The target is an SMI1/KNR4 family protein from Bacillota.

Target sequence: MTIVELEKELNKIGVPKELYSLMIGGFPNEKLCIVKEESWQVYYSERGHKSGLNVFDTEADACEFFLRKMKRYSTI

Starting nanobody, numbered sequentially along the chain: QLQLVESGGGLVQAGGSMRLSCAASRNIILSKIGWHRQAPGKQRELVAKIVYDRIGYADSVKGRFTISRDNTKNTVYLQMNSLKVEDTAVYYCAALTLRDHRTYWGQGTQVTVSS

Predicted complex (target, then binder):
């Protein structure tokens, strides 16, 4: 699964865009984030902090983890 | 830890109305909030949900129940109209938080609809 496929799937299952940030990085308030730096990172960002940081070697593993977390917020 | 406290339950005659409240100990705008109910001898079922600006209802309550959120009070409501005896259950508020991906539950409030 790629970032492009992840974005399409999140839209398809109706996860509100306000809950996540794809490939922007930084410290957006109260969002689940995925970014590629040295490695793939998935983290929750709030009040200038990263929490629950998970690191992955591959895009596929990071995207699968991200989707698994966000499926619970599906509105369909 | 997120705390949820339901209130507003009680006894009501069929055809009546009741409003339940779920007060949260912190901001819940980006949480998935659901009202669930469990009748005696039955499985707990989702009746209404809100995620940011998106709302959903179970078919059995559509047109009769309305979920809403007051973000200034960290409170979610369930307005129940045209109540039926079949709506008799313990009603639970649940919140799935983005911070830790955990579901937090209130203690429940009894709703009893008499004929």
């Amino acid at each position: 699964m790629t970032i492009v496929e992840l974005e399409k799937e999140l839209n398809k299952i109706g996860v509100p865009k306000e809950l996540y940030s794809l490939m922007i990085g930084g410290f957006p308030n109260e969002k689940l984030c995925i970014v590629k730096e040295e490695s793939w990172q998935v983290y929750y960002s709030e009040r200038g902090h990263k929490s629950g940081l998970n690191v992955f070697d591959t895009e596929a593993d990071a995207c699968e983890f991200f989707l698994r977390k966000m499926k619970r917020y599906s509105t369909i | 830890q997120l705390q949820l406290v339901e209130s507003g339950g009680g006894l009501v005659q069929a055809g009546g109305s009741m409003r339940l409240s779920c007060a949260a100990s912190r901001n819940i705008i980006l949480s998935k909030i659901g009202w669930h109910r469990q009748a005696p001898g039955k499985q707990r079922e989702l009746v209404a949900k809100i995620v940011y600006d998106r709302i959903g209802y179970a078919d059995s309550v559509k047109g009769r129940f309305t979920i809403s959120r007051d973000n200034t009070k960290n409170t979610v409501y369930l307005q129940m109209n045209s109540l039926k005896v079949e709506d008799t259950a313990v009603y639970y508020c649940a919140a799935l938080t983005l911070r830790d991906h955990r579901t937090y539950w209130g203690q429940g409030t009894q709703v009893t609809v008499s004929s």

Binding has not been measured; all structures and outcomes here are computed predictions.

Step 1. What is the expected binding outcome of Y52S, in the binder's CDR2?

Prediction: Probably diminished binding. Binder Y52 lies against target P16 and E18. Serine touches both and adds a hydrogen bond to E18, but binder V51 loses contact with target T75. The broad aromatic ring may be worth more here than the new bond. The starting design remains the current lead.

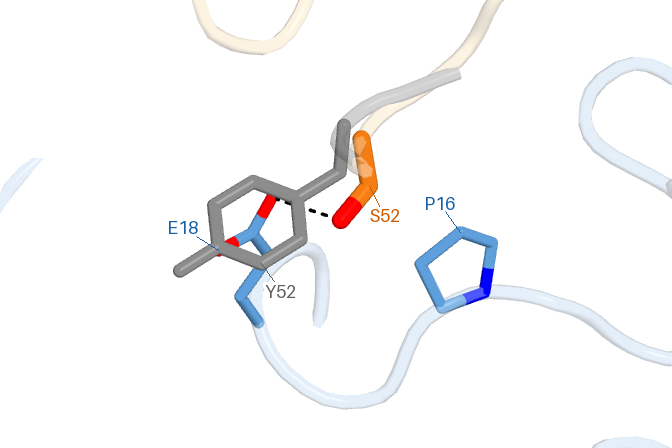
Y52S beside target P16 and E18, with the old side chain gray, the new one orange and target residues blue. In every panel, a dashed line is a polar contact in that particular model; the discussion ignores those that don't recur across predictions.

Step 2. Judge I29R+R99K, in CDR1 and CDR3: does binding to the target drop?

Prediction: No, it is expected to climb. Binder I29 has no steady target contact, whereas arginine grazes the oppositely charged target E30. Binder K99 keeps its predecessor's contact with target Y44 and salt bridge to target E46, and also rests against E46. This step cannot credit either replacement alone, and both enter the current lead.

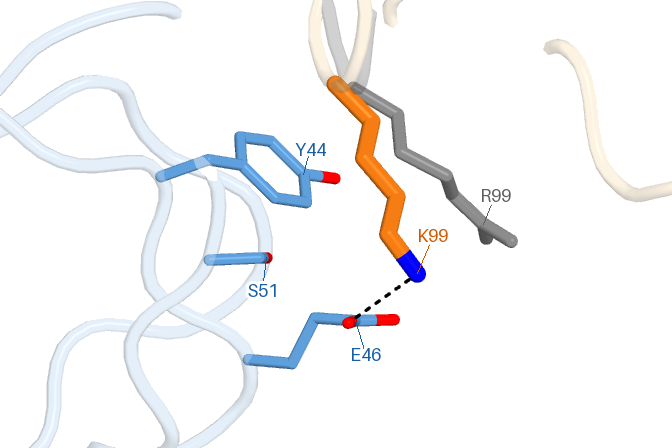
R99K with target Y44, E46 and S51.

Step 3. How does L98K, in CDR3, change affinity for the target?

Prediction: It probably lowers it sharply. Binder L98 nestles among target L19, K31, Y44, M70 and Y73. Lysine keeps the backbone hydrogen bond to Y73 but loses K31 and M70. Placing a charge in this largely hydrophobic pocket is likely costly, and leucine stays.

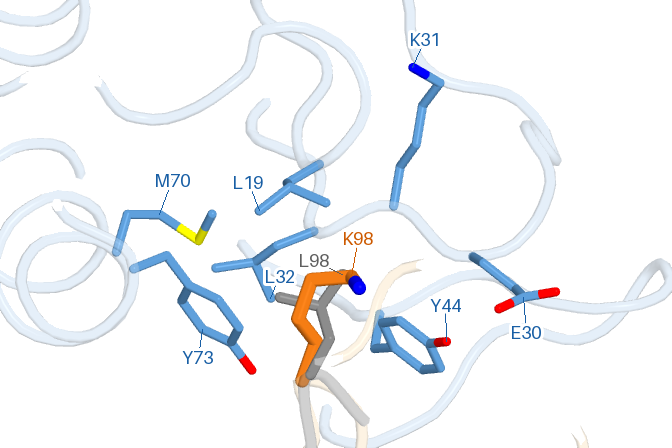
L98K among target L19, K31, Y44, M70, Y73 and their neighbors.

Step 4. Suppose someone swaps in I55T, in CDR2. Would that be an upgrade for binding?

Prediction: No, more of a wash. Neither isoleucine nor the more polar threonine makes steady contact with the target, which may explain the indifference. The current lead keeps I55.

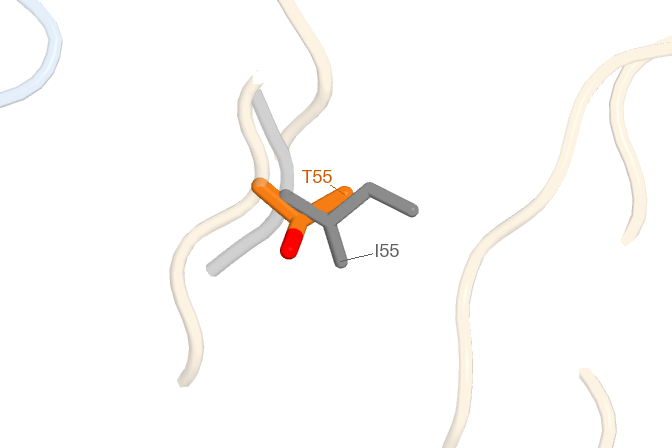
I55T, with no target residue close enough to be drawn.

Step 5. What is the expected binding outcome of N27P, in CDR1?

Prediction: Probably unchanged binding. Binder N27 only brushes target E30, and proline has no steady contact. A hydrogen bond from binder R54 to target T75 also disappears, suggesting that neither interaction matters much. The replacement is not kept.

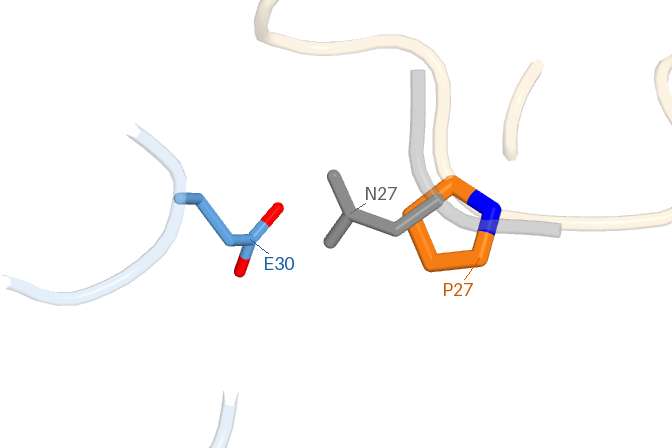
N27P near target E30.

Step 6. Judge the H101N variant, in CDR3: does binding drop?

Prediction: No, it is expected to hold steady. Binder H101 rests against target L32 and K69. Asparagine gives up L32, keeps K69 and hydrogen bonds to target R72, including through the backbone, while binder L98 loses target M70. The gains and losses may cancel, and H101 stays in the current lead.

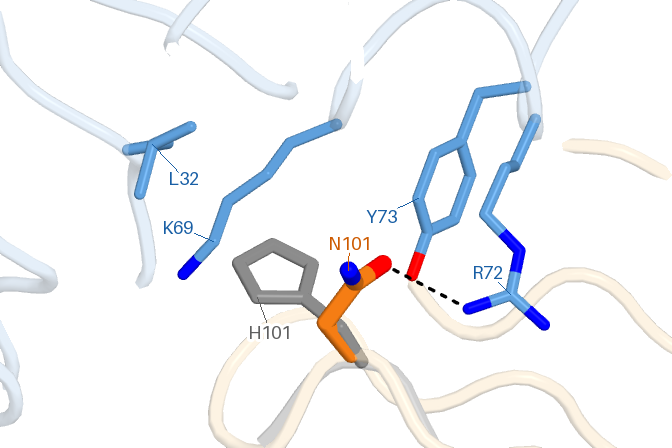
H101N with target L32, K69, R72 and Y73.

Step 7. How does H101Q change affinity for the target?

Prediction: It probably raises it. Like asparagine, glutamine loses target L32, keeps target K69 and makes a backbone hydrogen bond to target R72. It also hydrogen bonds to target Y73, plausibly because its extra methylene carries the amide farther. Although binder L98 loses target K31, Q101 joins the current lead.

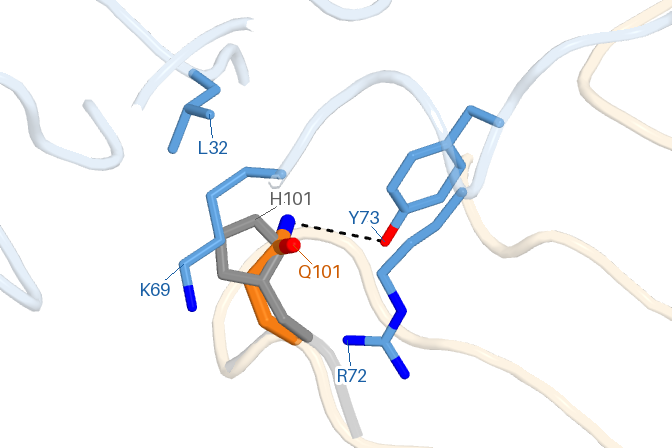
H101Q with target L32, K69, R72 and Y73.

Step 8. With Q101 in place, would I55T be an upgrade for binding?

Prediction: No, it comes out about even. Binder position 55 still has no steady target contact with either side chain. Elsewhere, binder R54 gains contact with target P16 and binder L30 loses target L19, with no apparent net effect. The current lead is unchanged.

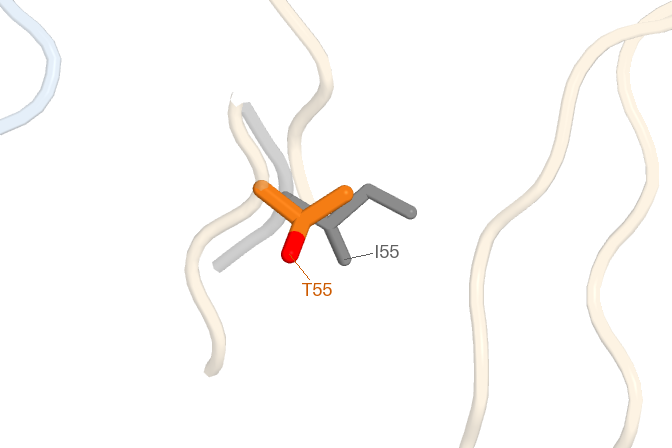
I55T, with no target residue near enough to appear.

Step 9. What is the expected binding outcome of K32A, in CDR1?

Prediction: Probably improved binding. Binder K32 touches target Y73 and hydrogen bonds to the backbone of target R72. Alanine keeps only the Y73 contact, but binder K49 now bonds to the backbone of target R72 and S74 and lies against target T75. Removing one long, positive side chain may let another settle into a better position. A32 is carried forward.

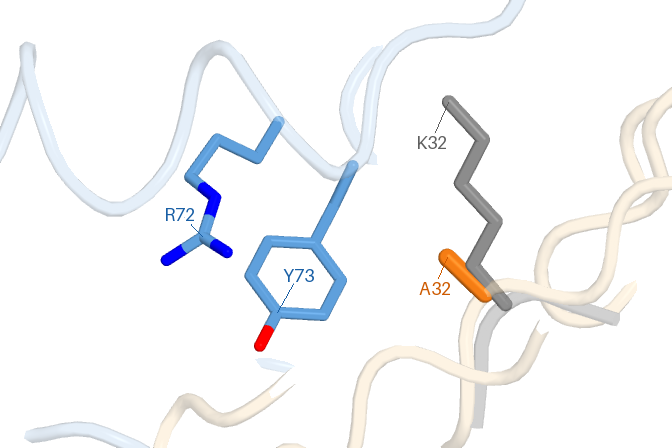
K32A beside target R72 and Y73.

Step 10. Judge the T103N variant, in CDR3: does binding drop?

Prediction: No, it likely holds steady. Binder T103 hydrogen bonds to target R72, whereas asparagine makes only glancing contact with it. That bond seems to contribute little. The current lead retains threonine.

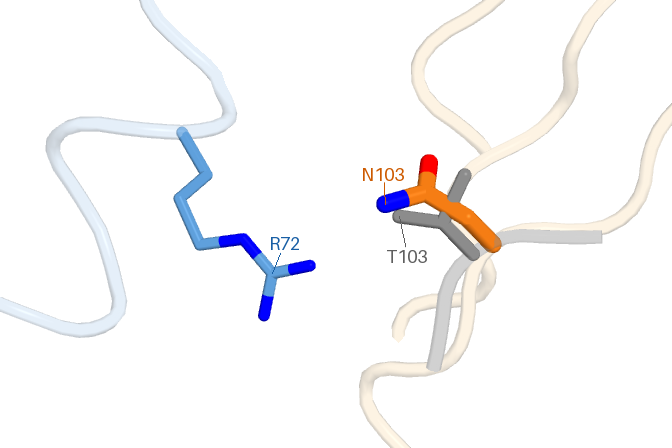
T103N beside target R72.

Step 11. How does I55T change affinity now that the binder carries A32?

Prediction: It probably leaves it unchanged. Isoleucine and threonine both just skim target T75, presumably too lightly for their difference in polarity to count. I55 stays.

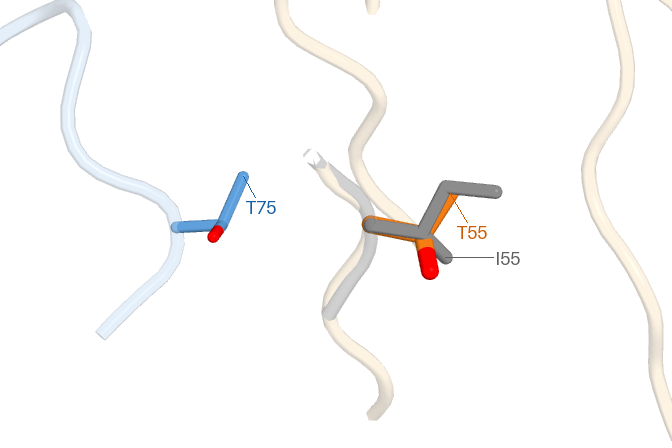
I55T near target T75.

Step 12. Suppose K99R restores the binder's original arginine. Would that be an upgrade for binding?

Prediction: No, more of a wash. Either residue touches target Y44 and forms a salt bridge with target E46, so the shared positive charge seems to suffice. This hints that I29R drives the gain in step 2, although the surrounding design now differs. The current lead keeps K99.

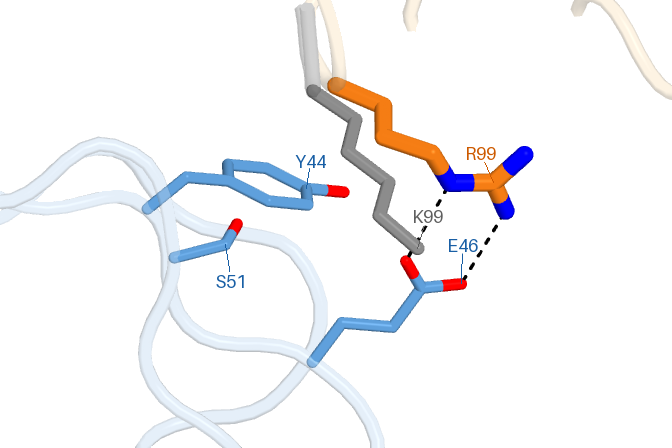
K99R with target Y44, E46 and S51.

Step 13. What is the expected binding outcome of Q101N?

Prediction: Probably diminished binding. Binder Q101 lies against target K69 and Y73 and hydrogen bonds to Y73. Asparagine loses these interactions, keeping the backbone bond to target R72 and adding another bond to that residue. The current lead's salt bridge from binder R29 to target E30 also disappears. As in steps 6 and 7, the longer amide appears to fit better, and Q101 stays.

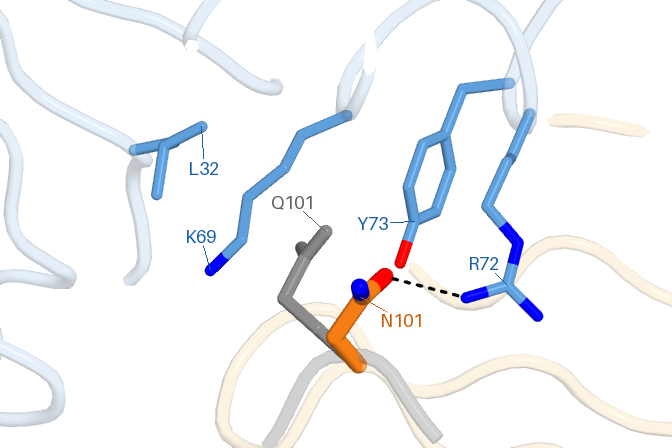
Q101N with target L32, K69, R72 and Y73.

Step 14. Judge the R54L variant, in CDR2: does binding drop?

Prediction: Yes, it is expected to drop. Leucine preserves arginine's contact with target P16, but its side chain cannot hydrogen bond to the backbone of target G14. Binder K49 also loses its bond to target R72, and binder K49 and V51 both lose target T75. New contacts with target I76 apparently fail to compensate. R54 is retained.

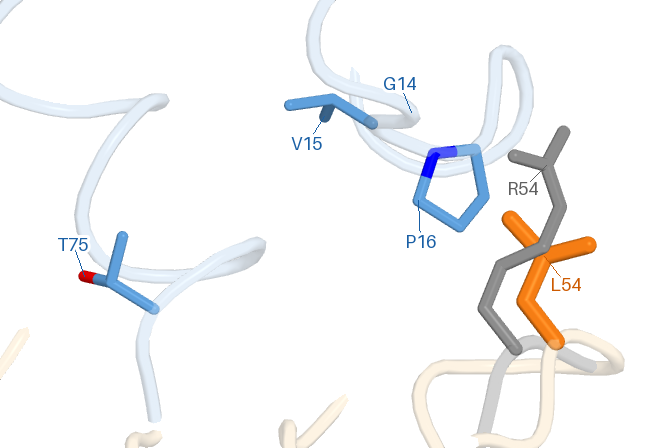
R54L with target G14, V15, P16 and T75.

Step 15. How does V51I, in CDR2, change affinity for the target?

Prediction: It probably lowers it. Both side chains touch target P16, Y73 and T75, so the direct contacts do not explain the result. The extra bulk may nudge the interface: despite gains elsewhere, binder R29 loses its salt bridge to target E30, binder K49 its bond to target R72, and binder Q101 its close fit against target Y73. Valine stays.

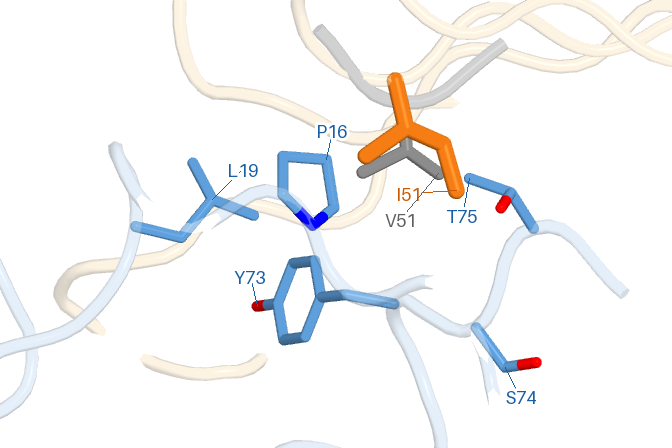
V51I with target P16, L19, Y73, S74 and T75.

Step 16. Suppose someone swaps in T97F+K99R, both in CDR3. Would that be an upgrade for binding?

Prediction: No, a large computed downgrade. Binder F97 keeps threonine's backbone hydrogen bond to target Y73, and binder R99 still engages target Y44 and E46. Since K99R alone is neutral in step 12, T97F is the likely cause. Its bulky ring may distort the loop, as binder Q101 fits less closely against target Y73, binder K49 loses target T75 and binder R29 loses its salt bridge to target E30. Neither replacement is kept.

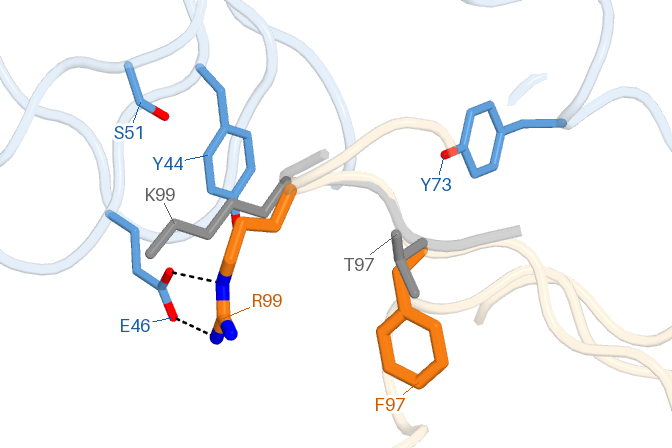
T97F+K99R with target Y44, E46, S51 and Y73.

The best design overall carries I29R+K32A+R99K+H101Q. It is predicted to bind far better than the starting nanobody, and its interface is modelled with confidence.

Final sequence: QLQLVESGGGLVQAGGSMRLSCAASRNIRLSAIGWHRQAPGKQRELVAKIVYDRIGYADSVKGRFTISRDNTKNTVYLQMNSLKVEDTAVYYCAALTLKDQRTYWGQGTQVTVSS

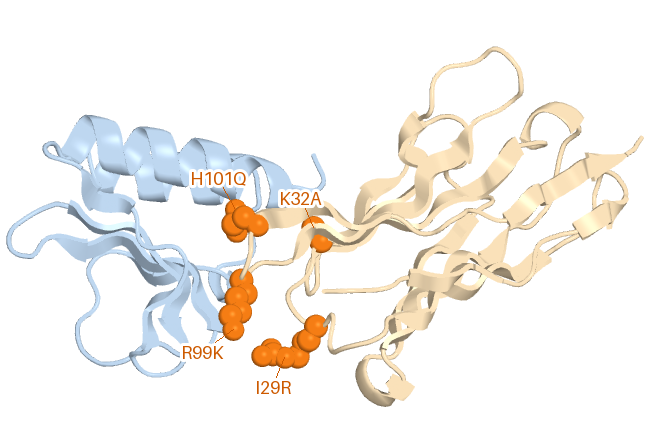
The whole final complex, with the target pale blue, the binder pale orange and side chains that differ from the start as orange spheres.

The predictions favor a binder that surrounds target Y73 and hydrogen bonds to the nearby backbone. In CDR3, that means hydrophobic L98 against target L19, Y44 and Y73, lysine or arginine at 99 facing target E46, and glutamine at 101, long enough to bond to Y73. In CDR1, a small alanine at 32 appears to let binder K49 reach the backbone of target R72 and S74, while arginine at 29 pairs with target E30. Around target P16, the favored CDR2 residues are compact V51, aromatic Y52 and R54, which bonds to the backbone of target G14.

The replacements tried at binder positions 27, 55 and 103 make little predicted difference. What the predictions disfavor most is lysine at binder position 98 and, by inference, a bulky ring at 97. They also argue against enlarging V51, shrinking Y52, shortening Q101 or making R54 nonpolar.